User: How can a small helical binder grip a site where greasy side chains lie among charged ones, with helices flanking exposed strands? The target is a DUF3783 domain-containing protein from Terrisporobacter sp.

Target: MSFEKLNQSSISNINDRSCMIIVNFNKKECSMIKNIGRLVGIKDFIFVDSKSGKTIIKDILNDSISDDNEEVWTNKALIFNNITQLKINGFLDSLKKMKMARPLSAVVTDTTIDWTLNKLVYNLIQERQALKSGQTLNH

Starting minibinder: MSALERLVEALRRIRRETGGRKENLSPAQREELRRGLEDWKRENPGTATYPSFEDFLDELFISN

Backbone model:
Amino acid sequence: MSFEKLNQSSISNINDRSCMIIVNFNKKECSMIKNIGRLVGIKDFIFVDSKSGKTIIKDILNDSISDDNEEVWTNKALIFNNITQLKINGFLDSLKKMKMARPLSAVVTDTTIDWTLNKLVYNLIQERQALKSGQTLNH
Amino acid sequence: MSALERLVEALRRIRRETGGRKENLSPAQREELRRGLEDWKRENPGTATYPSFEDFLDELFISN
Repeated sequence: MSFEKLNQSSISNINDRSCMIIVNFNKKECSMIKNIGRLVGIKDFIFVDSKSGKTIIKDILNDSISDDNEEVWTNKALIFNNITQLKINGFLDSLKKMKMARPLSAVVTDTTIDWTLNKLVYNLIQERQALKSGQTLNH
Repeated sequence: MSALERLVEALRRIRRETGGRKENLSPAQREELRRGLEDWKRENPGTATYPSFEDFLDELFISN
């Protein structure tokens, strides 16, 4: 382990690309997301759908996306990579003024960067279900 | 009892106490939920991925 990694790893082991992965939003919604992003200083977006579900998050962040997933799911998600909390809060505050169902949301972490998009989204669904329903995750 | 189970139990109780409304959360209830979320993130660093505490509350309580 290098000296500088020790000093900086507490901040992030995440890909240093400052971007959002935008999952399963339609064309109108994607335009709105780009507009909100411009206002809060987020300008890099990666648009995917469930066909990318077998792609590992790290590979999505490196624009190495496979469309080989046959499983179809329509859940909408916003995934933030290397974006400051101030910008995340500004984005989500702006998004709250929209009249659509609240999407799943997450930040990329040291652990989730190695997950497939399928695994990340299913984990978010199960977390939401447990927290809303009063039952623990079991899968 | 795991951190997730404790958080889920706290959410059930606090929803009952507040009618599920974010505006009815007391400072003590907010602090209990904040600690519960932090404990869950600590025990499960890849599975508690909410971007912020306010996003977590907005997900789980009714607000304007």

Model: It has to cover nonpolar surface while leaving polar groups with partners. Every structure here, and every gain, loss or tie, is computed rather than measured.

User: Is predicted binding preserved, improved or reduced by Leu60→Gln in the binder's third helix?

Model: Reduced. Leucine packs against target Leu131 and Lys132, whereas polar glutamine only grazes them and the binder shifts. Lost nonpolar contact may be the cost.

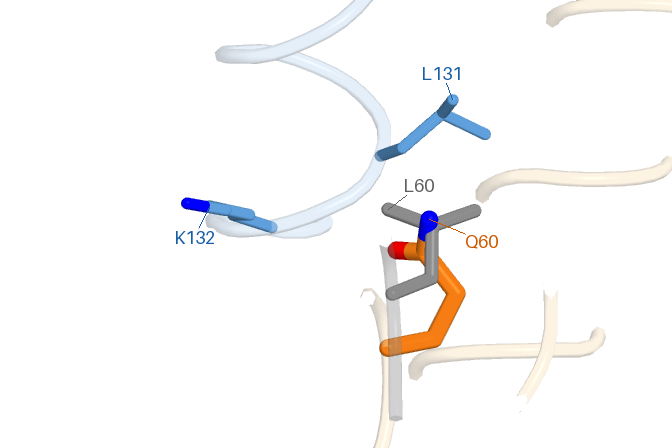
Leu60→Gln beside Leu131 and Lys132, with the old side chain gray, the new one orange and target residues blue. Dashes in these pictures mark polar contacts in a single prediction; the description keeps to bonds found in a majority of the models.

User: Say we put Arg15→Asp into the first helix. Predicted gain, loss or no real change?

Model: A large loss, with no reliable pose. Arginine hydrogen-bonds to the backbone of target Leu131, near a helix end. Short, negative aspartate is probably a poor partner for the carbonyls there.

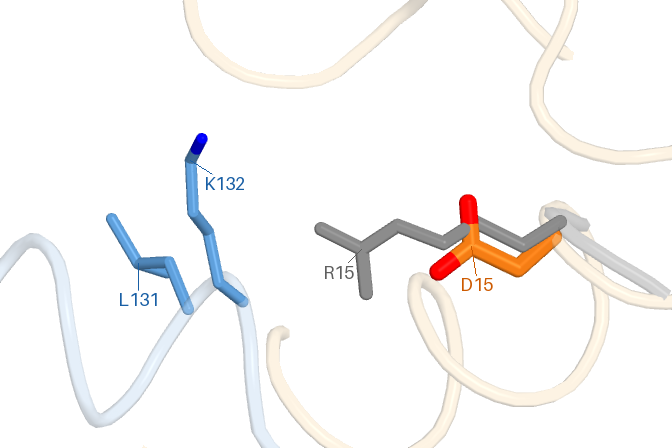
Arg15→Asp laid onto the earlier pose, near target Leu131 and Lys132.

User: Give me a call on Asn44→Ser, Ala48→Leu and Leu60→Gln together: keep, cut or indifferent?

Model: Keep; predicted binding improves, and this becomes the parent sequence. The pose shifts. In the binder's loop, Leu48 retains alanine's backbone hydrogen bond to target Glu127 and adds packing against Leu104, Leu124, Glu127 and Arg128. Position 44 makes no steady contact either way, and Gln60 again only grazes. Leu48 is the likeliest contributor, though it is not tested alone.

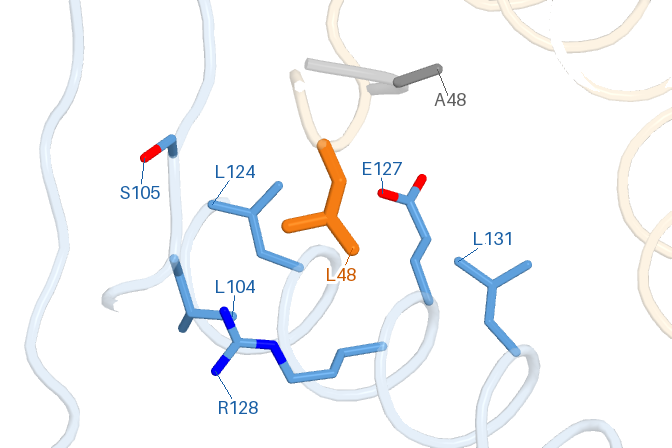
Ala48→Leu among target Leu104, Leu124, Glu127 and Arg128, with the old binder laid onto the new pose.

User: I only have budget for predicted improvements. Does Arg21→Tyr qualify?

Model: It doesn't; binding is about flat. Neither side chain at this loop position makes steady contact with the target, so Arg21 stays.

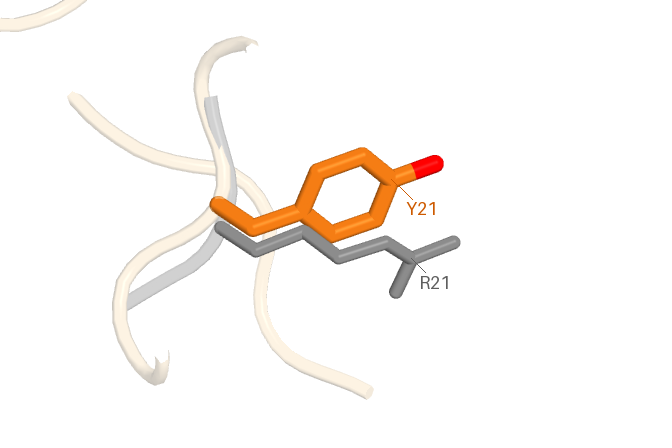
Arg21→Tyr, with no target residue close enough to draw.

User: Does Pro51→Ile preserve, improve or reduce predicted binding?

Model: It reduces it sharply. This loop proline packs against target Asn89 and Leu92, and its backbone hydrogen-bonds to Asn89. Isoleucine merely brushes Arg102, and neighboring contacts go too. Proline's rigid ring may hold the loop in shape.

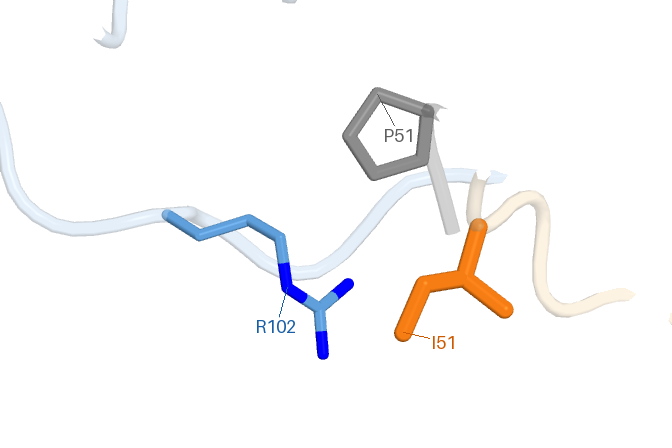
Pro51→Ile near target Arg102, with the old binder laid onto the new pose.

User: Suppose the first helix carries Leu11→Lys. Gain, loss or no real change?

Model: A large predicted loss. Lysine trades packing on target Leu131 for a hydrogen bond to its backbone, while binder Arg15 loses its own bond there. A charge seems a poor substitute for nonpolar cover.

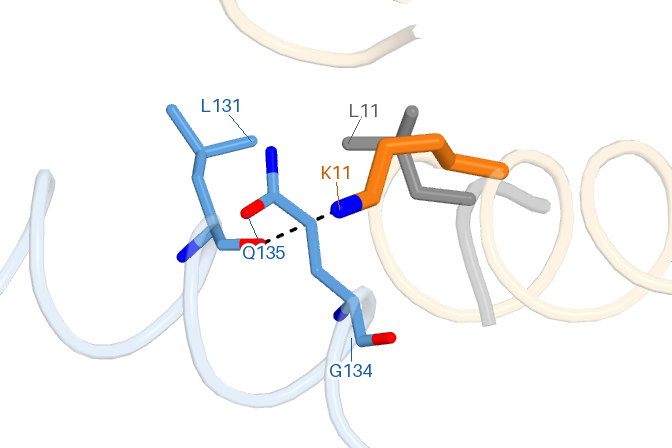
Leu11→Lys near target Leu131, Gly134 and Gln135.

User: Keep, cut or indifferent on Arg15→Ile?

Model: Cut; predicted binding worsens. In the parent sequence, arginine bonds to the target's Leu131 backbone and packs on Lys132. Isoleucine, whose side chain cannot donate a hydrogen bond, rests against Gln135 instead.

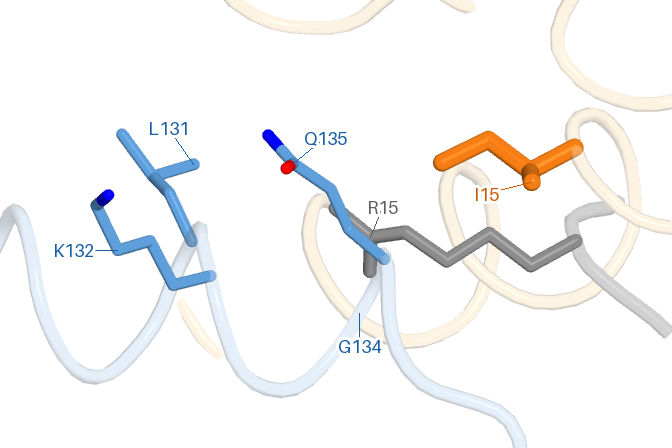
Arg15→Ile near target Leu131, Lys132 and Gln135.

User: Do Leu11→Ile, Glu59→Gly and Gln60→Trp together earn a place in my budget?

Model: They don't; predicted binding falls steeply, and no pose is dependable. Glycine cannot make Glu59's salt bridges to target Arg102 and Arg128, and may loosen the third helix. But the other changes alter side chains beside target Leu131, so blame cannot be assigned.

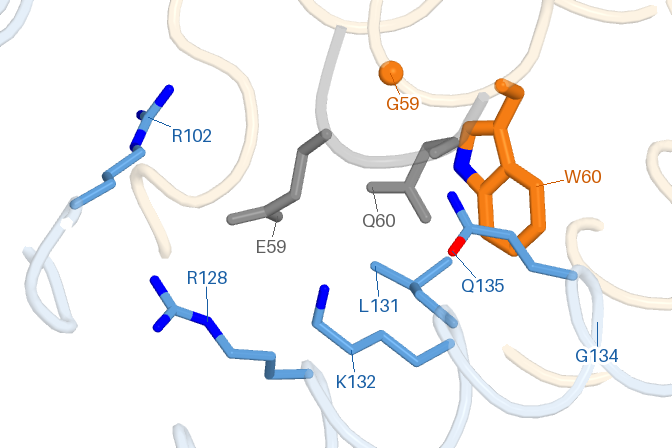
Glu59→Gly and Gln60→Trp near target Arg102, Arg128, Leu131 and Lys132.

User: Is binding preserved, improved or reduced after Arg12→Ala?

Model: Preserved, by prediction, so the parent sequence stands. This first-helix arginine packs on target Gly134 and bonds to its backbone, while alanine hardly reaches it. That contact appears dispensable.

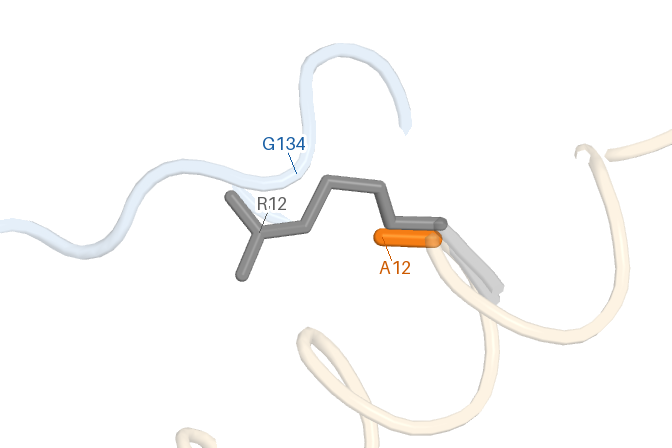
Arg12→Ala beside target Gly134.

User: Say we try Arg15→Met. Gain, loss or no real change?

Model: A predicted loss. Methionine is long and flexible, but it settles against target Gln135 and Leu137 without arginine's bond to Leu131. Length alone seems insufficient.

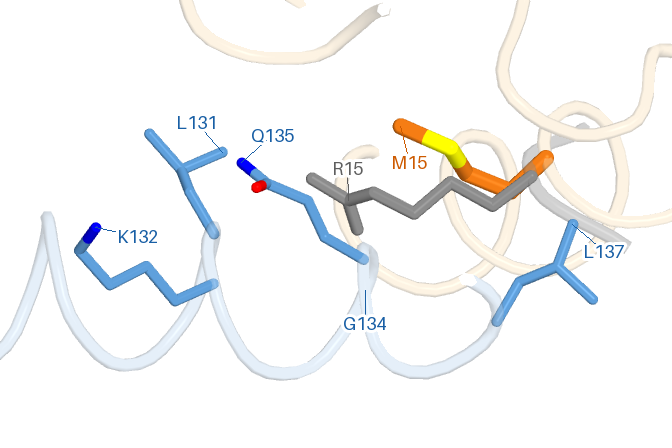
Arg15→Met near target Leu131, Gln135 and Leu137.

User: What is your call on Gly46→Val, Thr47→Gln and Gln60→Trp together?

Model: Cut; predicted binding is much worse. In the loop, Val46 packs on target Trp115, Leu120, Asn123 and Leu124, where glycine made only faint contacts, but Gln47 loosens threonine's packing on Glu127. Trp60 packs on Leu131 and Lys132. Meanwhile binder Leu48 loses target Leu104 and Leu124, and binder Arg15 loses its hydrogen bond. The new bulk may displace more useful contacts.

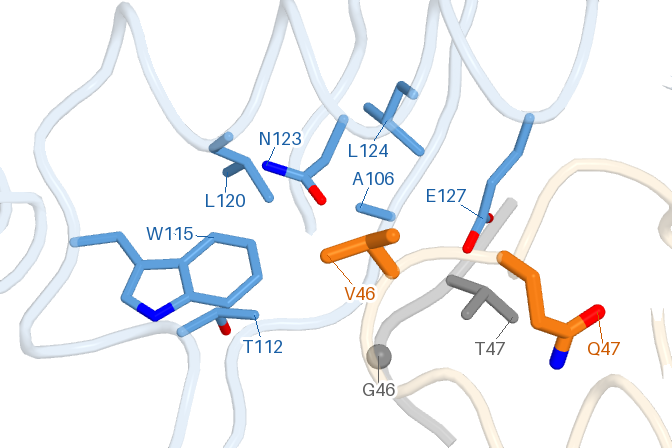
Gly46→Val and Thr47→Gln near target Trp115, Leu120, Leu124 and Glu127.

User: Is the combination of Val8→Thr, Leu11→Met and Arg15→Asn worth my budget?

Model: It isn't; predicted binding drops heavily. All three original residues contact target Leu131. Now Thr8 bonds to the target backbone at Ala130, Met11 packs on Gly134, and Asn15 bonds to the Gly134 backbone. Those bonds apparently cannot make up for the lost hold on Leu131.

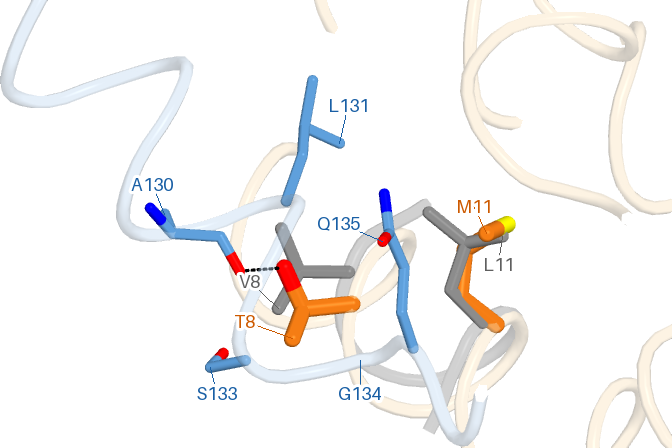
Val8→Thr and Leu11→Met near target Ala130, Leu131 and Gly134.

User: Does Phe56→Leu in the third helix leave binding preserved, improved or reduced?

Model: Greatly reduced, in the prediction. Phenylalanine packs on target Leu131, while the smaller leucine finds no steady contact. The pose shifts, and binder Leu11 and Arg15 also lose Leu131, suggesting that the ring supports the whole cluster.

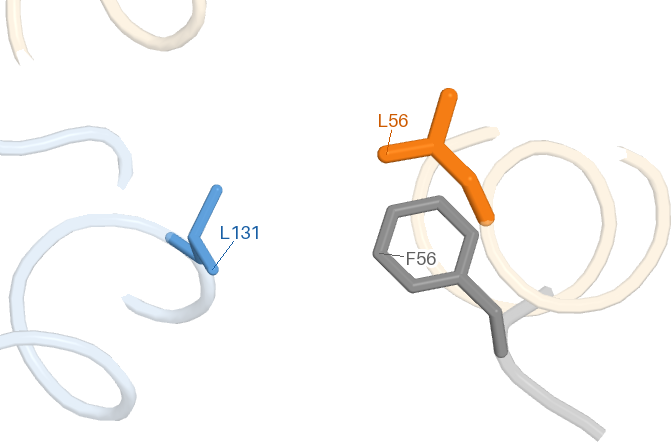
Phe56→Leu beside target Leu131.

User: And with Arg15→Thr, is it gain, loss or no real change?

Model: A predicted loss. Threonine lies against target Gln135 and Leu137. Its hydroxyl can donate a hydrogen bond, but is probably too close to the binder's helix to reach the Leu131 backbone.

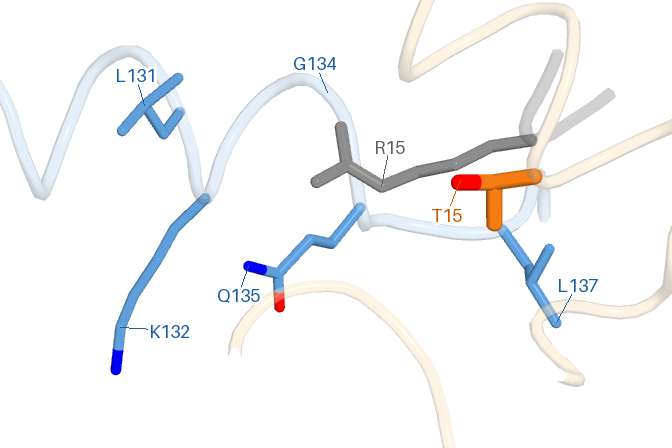
Arg15→Thr near target Leu131, Gln135 and Leu137.

User: Keep, cut or indifferent on Arg12→Leu, Arg15→Ala and Leu48→Ile together?

Model: Cut; predicted binding is far worse, with no trustworthy pose. Both arginines' hydrogen-bonding groups go, and isoleucine branches differently where leucine fitted against target Leu104 and Leu124. Earlier designs make Arg15 a stronger suspect than Arg12, but Ile48 could contribute.

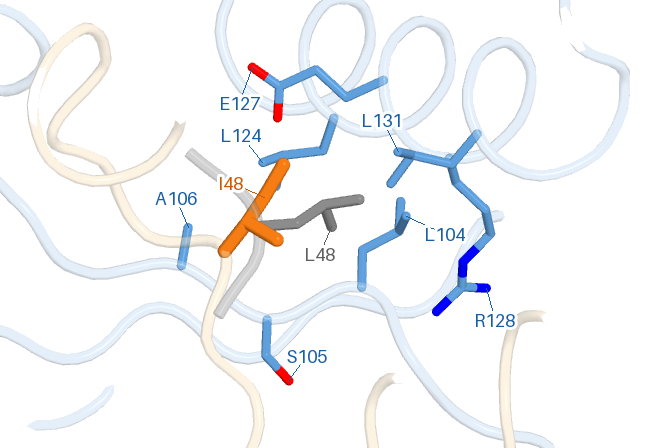
Leu48→Ile laid onto the earlier pose, among target Leu104, Leu124, Glu127 and Arg128.

User: On a budget for improvements only, does Thr49→Tyr qualify?

Model: It qualifies; predicted binding rises, making this the parent sequence. Tyrosine keeps this loop residue's backbone pairing with target Ser105 and its packing on Ser105 and Ala106. It also reaches Asn7, Ile88, Leu92 and Val107 and hydrogen-bonds to Asn89, so a ring with a polar tip seems well matched. The binder's second helix gains contacts too: Arg34 forms a salt bridge with target Glu4, while Leu37 and Glu38 meet target Phe3 and Ser2, respectively.

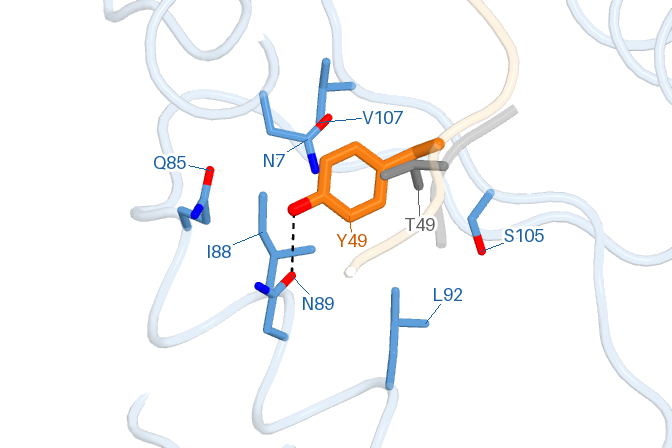
Thr49→Tyr among target Asn7, Ile88, Asn89, Leu92, Ser105 and Val107.

User: Is binding preserved, improved or reduced with Arg15→Lys, Arg34→Lys and Gly46→Lys?

Model: Predicted binding is strongly reduced. Lys15 still bonds to the target backbone, at Leu131 and now Lys132, and Lys46 only skims Thr109 and Thr112. Lys34 loses the bridge to target Glu4, and the nearby contacts with Ser2 and Phe3 disappear. Releasing the second helix may matter, though no change is isolated.

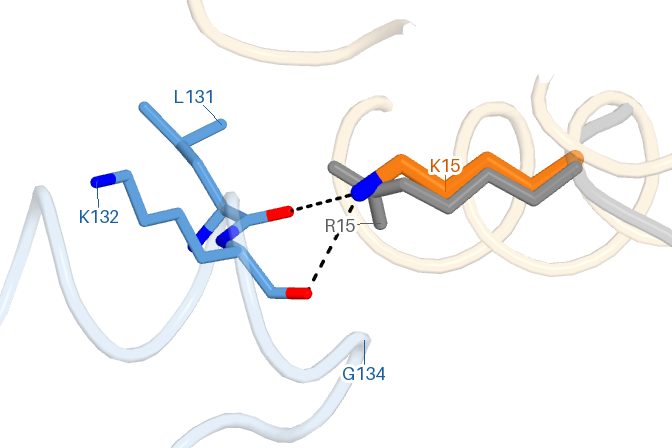
Arg15→Lys near target Leu131, Lys132 and Gly134.

User: Say we combine Gly46→Glu, Tyr49→Phe and Glu59→Tyr. Gain, loss or no real change?

Model: A large predicted loss, leaving the pose uncertain. Phenylalanine lacks the hydroxyl to bond with target Asn89, Tyr59 lacks the charge to pair with Arg102 and Arg128, and Glu46 adds charge at a flexible loop position. Any of these could contribute.

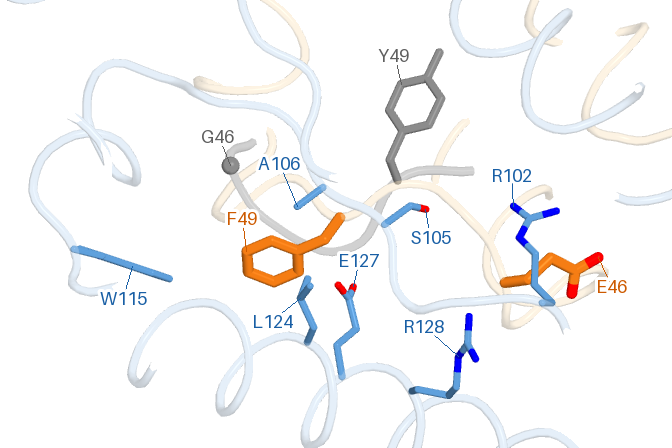
Tyr49→Phe and Gly46→Glu near target Ser105, Ala106, Trp115 and Leu124.

User: Which design is best overall, and what does this target want?

Model: The best carries Asn44→Ser, Ala48→Leu, Thr49→Tyr and Leu60→Gln. It is predicted to bind far better than the start, with a confidently modelled interface.

Final sequence: MSALERLVEALRRIRRETGGRKENLSPAQREELRRGLEDWKRESPGTLYYPSFEDFLDEQFISN

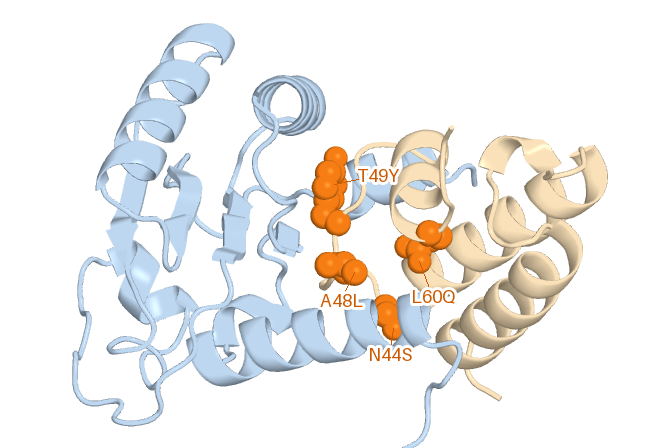
The final complex, with the target pale blue, the binder pale orange and side chains that differ from the start as orange spheres.

The predictions favor enclosing target Leu131 in nonpolar binder side chains, notably Leu11 and Phe56, with Arg15 bonding to its backbone. In the binder's loop, they favor leucine at 48 against target Leu104 and Leu124, tyrosine at 49 reaching Ile88, Asn89 and Leu92, and proline at 51.

Around that core, binder Asp55, Asp58 and Glu59 pair with the target's Lys96, Arg102 and Arg128, and binder Arg34 pairs with target Glu4, though none is tested alone. Binder positions 12 and 21 look tolerant, and Gln60 is probably a passenger, since alone it hurts.

The predictions argue against lysine at 11, a smaller side chain at 56, isoleucine at 51, and acidic or neutral replacements for Arg15. Replacing Gly46 or Glu59 also deserves caution, although that evidence comes only from combined changes.